Side-chain preferences of a nanobody modelled against a RelE/ParE family toxin

The target is a RelE/ParE family toxin from a type II toxin-antitoxin system of Bacteroidota. The site combines a helical surface, where hydrophobic side chains lie among many acidic ones, with the edge of a neighbouring strand.

The target sequence, possibly one domain of the protein, is: MEKIFEVILSSTAIDSYEAIVEQIHARWGEKVANKFELKAFKTLEILKDKPFVFKEIDNYPNLRKGLVNKNCSFFYEVSSSQVQILFFWDNRQEPLFNE

The binder is a nanobody (VHH) with the starting sequence: QVQLVESGGGMVQPGGSLRLSCAASGFTFRGKIMSWVRRAPGKGPEWVSTILGGGGLTYYADSVKGRFTISRDNAKNTLYLQMNSLKPEDTALYYCARGGYIGNIRFELSYWGQGTQVTVSS

Predicted complex (target, then binder):
Amino acid sequence: MEKIFEVILSSTAIDSYEAIVEQIHARWGEKVANKFELKAFKTLEILKDKPFVFKEIDNYPNLRKGLVNKNCSFFYEVSSSQVQILFFWDNRQEPLFNE
Amino acid sequence: QVQLVESGGGMVQPGGSLRLSCAASGFTFRGKIMSWVRRAPGKGPEWVSTILGGGGLTYYADSVKGRFTISRDNAKNTLYLQMNSLKPEDTALYYCARGGYIGNIRFELSYWGQGTQVTVSS
Repeated sequence: MEKIFEVILSSTAIDSYEAIVEQIHARWGEKVANKFELKAFKTLEILKDKPFVFKEIDNYPNLRKGLVNKNCSFFYEVSSSQVQILFFWDNRQEPLFNE
Repeated sequence: QVQLVESGGGMVQPGGSLRLSCAASGFTFRGKIMSWVRRAPGKGPEWVSTILGGGGLTYYADSVKGRFTISRDNAKNTLYLQMNSLKPEDTALYYCARGGYIGNIRFELSYWGQGTQVTVSS
């Protein structure tokens, strides 16, 4: 029976996430920002059931890189009952839905 | 410095309504995940509602769903909580805060004001 993990964002993870959302909102508006946020939270929800679905980073055991989309990654660790989201990373700016 | 100042509380009869406000300053309000949290007498903090930075996505505790509506005005740096069909068990000190809960995902709460008192009694 698979364990349910608590997904937690620390202040650093929150700050990096919010910065990306602000940039999307400033460039493409509220509708695009809301759609990005929905996608991000659907992706994080997967981790409560499948915390190991994304692969470990080479040479960094216990550190995993997830994808919200091709332009936004996040990095996390898995402990006994928690998924700790460390930060989000904007690989580059790219329209998510419109251009 | 970060400041959150809650207002709009008061005394109301069961079934009544109140609208709470939270004025934010000292940070870029737009884009920040914000919540309302309440503390009833003799109890610990209880998360009430979360709104995402864009304002289009909202989440509620089961105890208030259908009765409370969280909203924000990013141009005025203000967070709101419209409380309808109030019950005696809604009596509490209400705080706005950064962070919150989105389903099973916890954004750690930080920076909250001094609160505004809501009292629901006949």

Every structure and effect on binding described here comes from computation rather than experiment. Each step mutates the baseline, the best nanobody so far, in its complementarity-determining regions (CDRs). Numbering is sequential along each chain and follows no antibody scheme.

The first step combines Gly103Tyr and Glu108Asp in CDR3. Gly103 has no stable partner, while Glu108 pairs its backbone with target Leu9 and rests against Ser10. Predicted affinity decreases. Although the tyrosine engages target Lys48, the shorter aspartate loses Ser10, which may contribute to the decline.

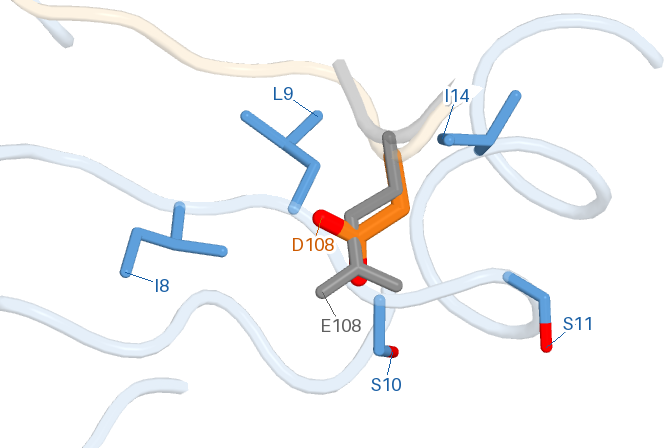
Glu108Asp is shown near target Leu9 and Ser10, with the old side chain gray, the new one orange and target residues blue. Each close-up shows one of several predicted models, with close polar atoms joined by dashes; the discussion ignores those that don't recur across predictions.

Gly54Gln in CDR2 comes with Arg106Lys in CDR3. The glycine only grazes the toxin, whereas the arginine forms a salt bridge with target Glu6, lies against Ile8 and pairs its backbone with Val7 and Leu9. Predicted binding is about the same, and the baseline stays. Gln54 gains helical contacts, including a hydrogen bond to target Glu22, while Lys106 keeps only the backbone pairing, so gain and loss may cancel.

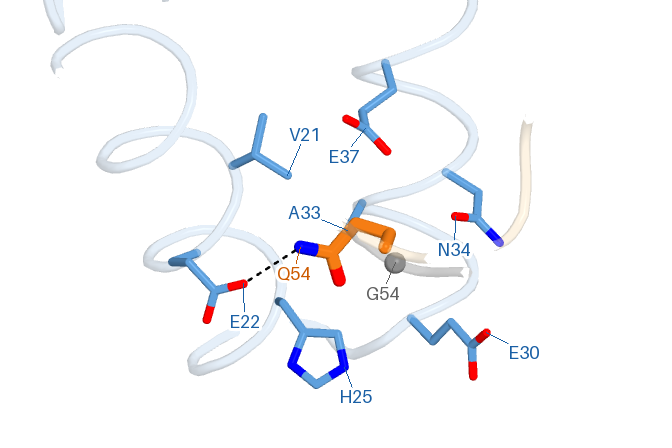
Gly54Gln is shown with target Val21, Glu22, His25, Ala33 and Glu37.

Asn104Thr alters a CDR3 residue that leans on target Lys48. It is predicted to strengthen binding greatly and enters the baseline. Thr104 hydrogen-bonds to target Glu45 and Lys48, and its backbone also bonds to Glu45. A short hydroxyl side chain seems to suit this charged pair, outweighing the lost backbone bond between binder Glu108 and target Leu9.

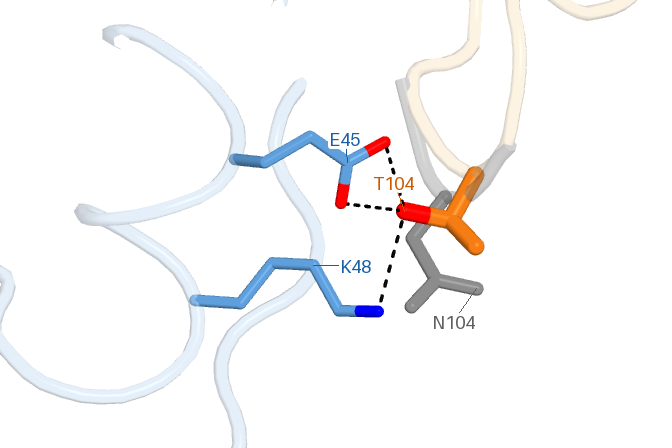
Asn104Thr is shown beside target Glu45 and Lys48.

Ile102Val and Phe107Ile shrink two CDR3 side chains, the former touching target Phe41 and the latter Leu9 and Ile14. Predicted affinity increases, and both are carried forward. Val102 keeps target Phe41, and Ile107 keeps only Ile14. Binder Ile33 now reaches both of these residues, and binder Glu108 regains its backbone bond. Smaller side chains may let the loops settle closer, though neither mutation can be credited alone.

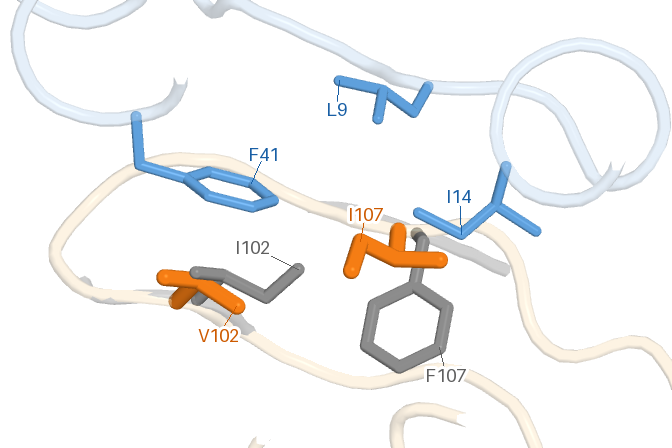
Phe107Ile and Ile102Val are shown with target Leu9, Ile14 and Phe41.

The next step pairs Leu57Asn in CDR2 with Val102Met, replacing residues that contact target Leu38 and Phe41, respectively. Predicted binding is much weaker. Asn57 trades its hydrophobic contact for a hydrogen bond to the backbone of target Asn34. Met102 still meets target Phe41, but binder Ile33 loses its recent contacts, so poorer packing around either position could be responsible.

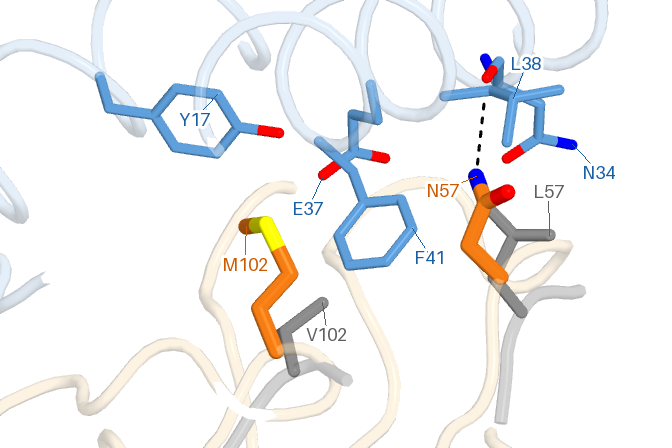
Leu57Asn and Val102Met are shown with target Asn34, Leu38 and Phe41.

In CDR1, Lys32Tyr replaces a lysine lying against target Glu18. By the model, this variant is less likely to bind. Tyrosine keeps the contact, but binder Arg98 loses its salt bridge to the same glutamate. Removing a positive charge is probably unfavourable beside this acidic patch.

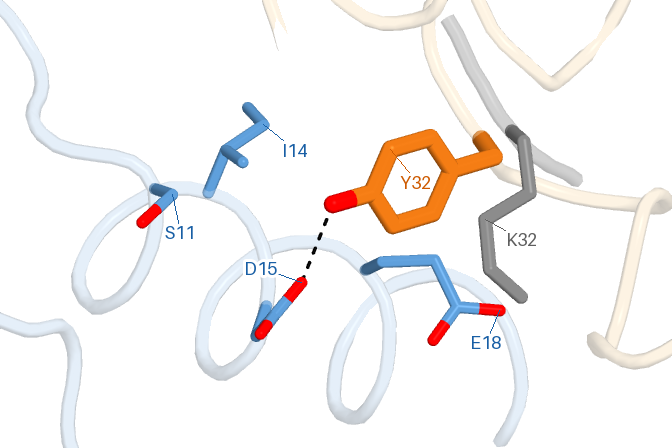
Lys32Tyr is shown near target Asp15 and Glu18.

Val102Asn puts an amide in place of the valine touching target Phe41. Predicted affinity decreases sharply. Asn102 hydrogen-bonds to target Glu45 instead, and binder Thr104 loses its backbone bond to that residue. Binder Ile33 also leaves target Ile14 and Phe41, suggesting that a polar contact cannot replace hydrophobic packing here.

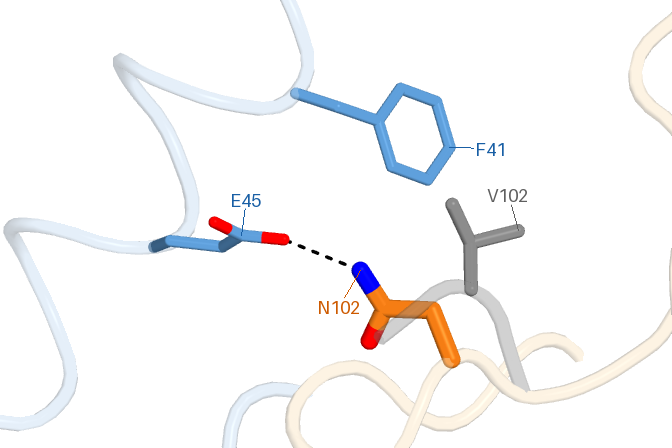
Val102Asn is shown with target Phe41 and Glu45.

Gly53Phe, at a CDR2 position that brushes target Glu37, accompanies Val102Leu, next to target Phe41. The pair is predicted to be severely damaging. Phe53 adds contacts with target Val21, His25 and Ala33, and Leu102 retains Phe41. However, binder Ile33 loses that ring and binder Thr104 loses its backbone bond, so added bulk may disturb the fit.

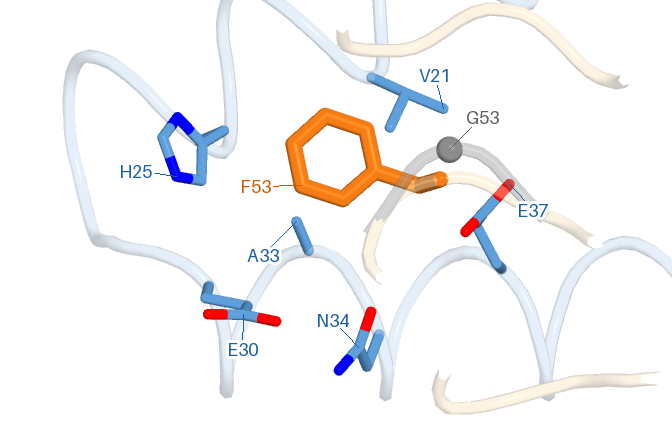
Gly53Phe is shown among target Val21, His25, Ala33 and Glu37.

Ser110Asp changes a CDR3 residue that scarcely reaches target Ser11. It is predicted to be tolerated, without displacing the baseline. The aspartate makes equally little contact, as expected of a peripheral position.

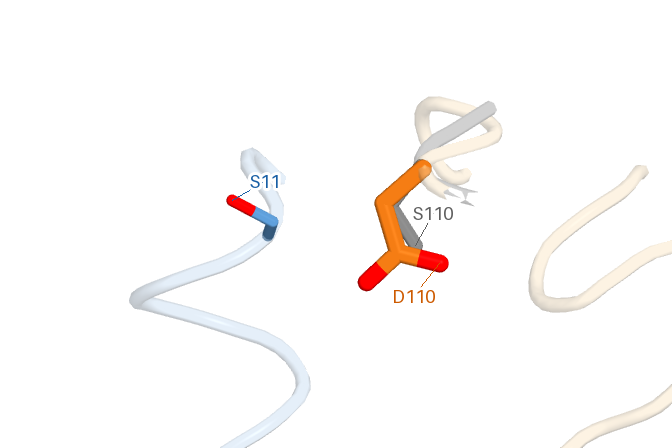
Ser110Asp is shown near target Ser11.

Ile105Val and Ile107Val each remove a carbon from CDR3. Ile105 sits among target Val7, Phe41, Leu44 and Glu45, while Ile107 touches target Ile14. Predicted affinity hardly moves, and neither is retained. Val105 preserves its contacts and Val107 adds target Leu9 and Phe41, so smaller branched side chains appear adequate.

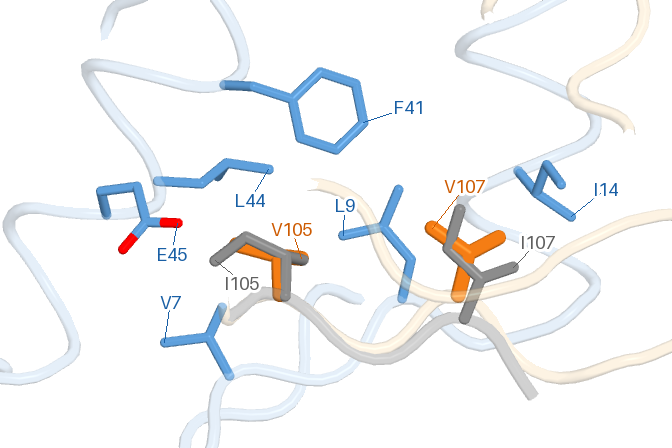
Ile105Val and Ile107Val are shown with target Val7, Leu9, Ile14, Phe41, Leu44 and Glu45.

Thr104Arg and Ile107Trp enlarge the residues that bond to target Glu45 and touch target Ile14, respectively. They are predicted to weaken binding substantially. Arg104 loses the hydrogen bonds. Trp107 spreads across target Leu9, Ile14, Tyr17 and Phe41, while binder Ile33 and Ile105 lose their hold on that phenylalanine. The missing hydroxyl and crowding by tryptophan are both plausible causes.

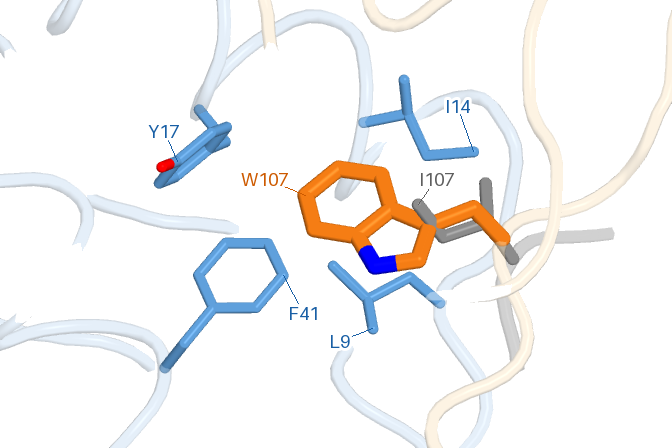
Ile107Trp is shown with target Leu9, Ile14, Tyr17 and Phe41.

Ile105Asn and Arg106Trp replace the isoleucine in the patch around target Leu44 and the arginine that holds the target strand. Predicted binding is far weaker. Asn105 retains only target Phe41, and Trp106 makes no lasting contact. Hydrophobic packing, the salt bridge and backbone pairing all suffer, which probably explains the size of the effect.

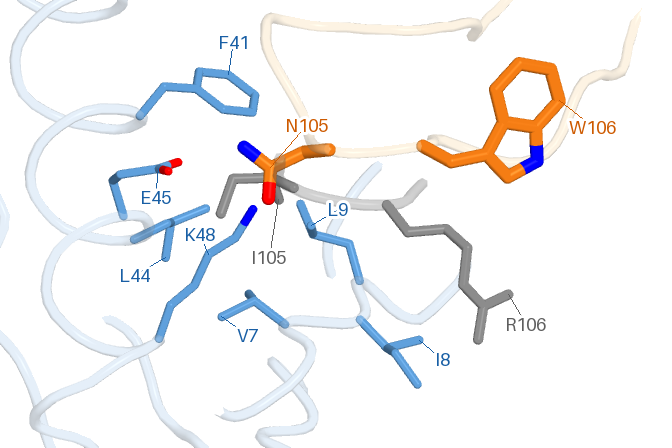
Ile105Asn and Arg106Trp are shown with target Val7, Ile8, Leu9, Phe41 and Leu44.

Gly53His adds a ring where glycine lightly touches target Glu37. Predicted affinity is essentially unchanged, so glycine stays. His53 hydrogen-bonds to target Glu37 and meets Val21 and Ala33, and the contacts do not make clear why no benefit follows.

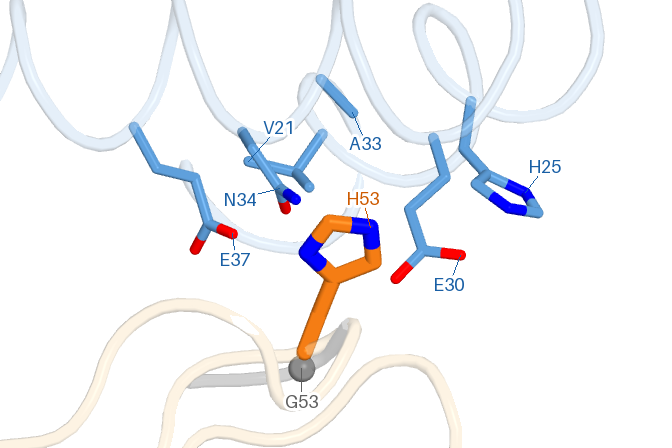
Gly53His is shown with target Val21, Ala33 and Glu37.

Lys32Asn and Val102Glu alter the residues resting on target Glu18 and Phe41. The model makes this variant much less likely to bind. Asn32 keeps its contact but lacks the positive charge, while Glu102 leaves target Phe41 and lies close to Glu45, where like charges probably repel.

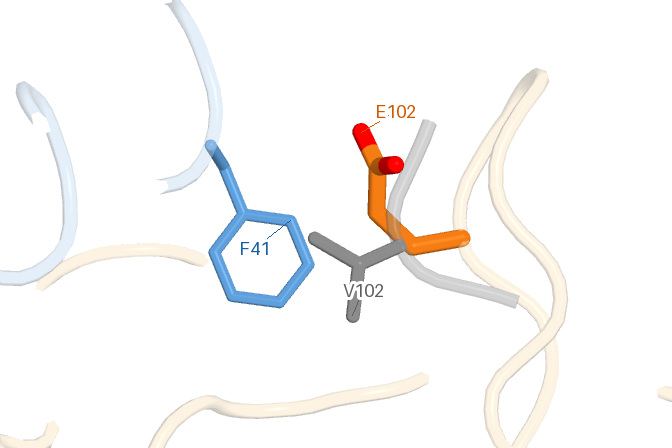
Val102Glu is shown beside target Phe41.

Gly31Ala, at a CDR1 position just within reach of target Glu18, is combined with Thr104Ser, at the residue bonded to target Glu45. The pair is predicted to be neutral and is not adopted. Ala31 touches target Val21 and Glu22, and Ser104 bonds to target Glu45 and Lys48, consistent with the hydroxyl being what matters at 104.

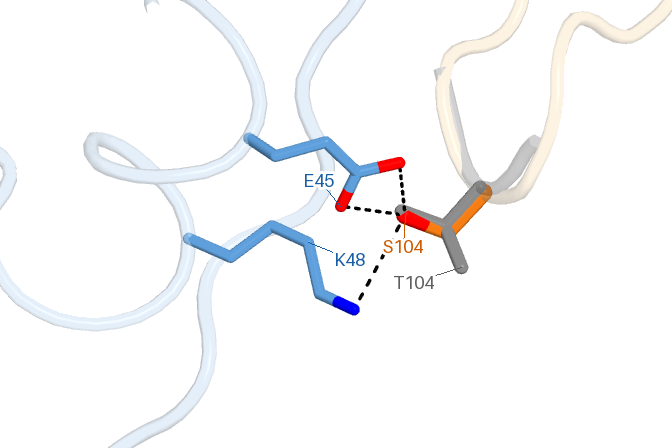
Thr104Ser is shown with target Glu45 and Lys48.

Arg106Met and Glu108Val remove charges along the target strand, where the arginine bridges to Glu6 and the glutamate lies against Ile8 and Ser10. Predicted affinity decreases. Both new residues maintain backbone pairing, but the salt bridge and the packing from position 108 disappear, suggesting that side chains contribute here too.

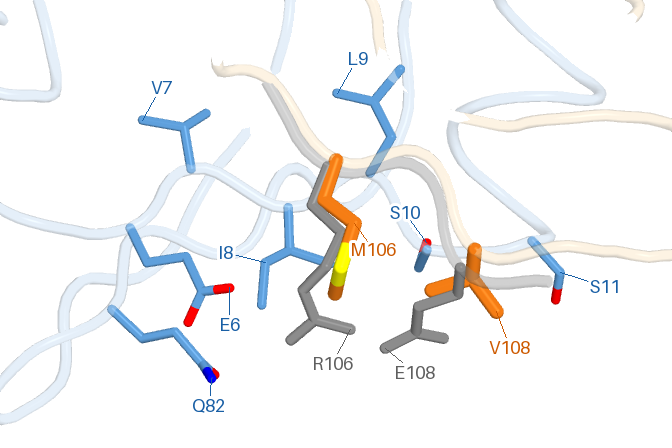
Arg106Met and Glu108Val are shown along target Glu6 to Ser11.

Thr104Ser is next paired with Ile107Leu, at the positions engaging target Glu45 and Ile14. Predicted binding is stronger, and this variant becomes the baseline. Ser104 again bonds to target Glu45 and Lys48, Leu107 contacts target Leu9 and Ile14, and binder Glu108 gains a hydrogen bond to the backbone of target Ser11. Serine's neutral showing alongside Gly31Ala hints that the shape of leucine is responsible, but no variant isolates it.

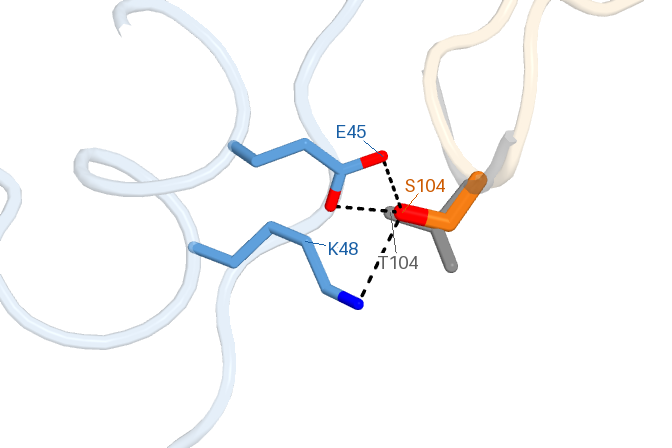
Thr104Ser is shown next to target Glu45 and Lys48.

The best design overall carries Ile102Val, Asn104Ser and Phe107Leu, and its predicted binding is far stronger than that of the start. Its sequence is: QVQLVESGGGMVQPGGSLRLSCAASGFTFRGKIMSWVRRAPGKGPEWVSTILGGGGLTYYADSVKGRFTISRDNAKNTLYLQMNSLKPEDTALYYCARGGYVGSIRLELSYWGQGTQVTVSS

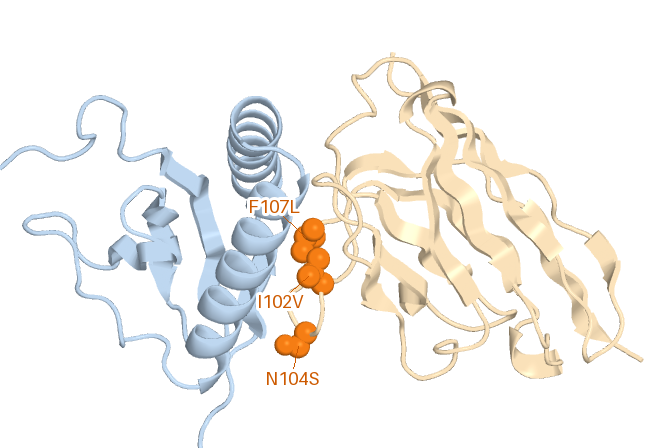
The whole final complex is shown with the target pale blue, the binder pale orange and side chains that differ from the start as orange spheres.

Against this toxin, the predictions favour an interface carried mainly by CDR3. Binder positions 102, 105 and 107 suit moderately sized aliphatic side chains that cover target Val7, Leu9, Ile14, Phe41 and Leu44, with valine, isoleucine and leucine the best combination tried. Position 104 prefers a small hydroxyl residue beside target Glu45 and Lys48. Binder Arg106 and Glu108 pair with the target strand, the arginine also bridging to Glu6. Around this core, binder Ile33, Leu52 and Leu57 lie against the helical surface, and binder Lys32 and Arg98 supply positive charge near target Glu18.

The predictions disfavour a polar residue at binder position 102 and loss of the lysine at 32. Paired mutations also caution, less conclusively, against larger or acidic residues at 102, bulky ones at 104, 106 and 107, and polar ones at 57 and 105. Extra contacts from positions 31, 53 and 54 bring no evident predicted gain, so a close fit in CDR3 appears to matter more than a wider interface.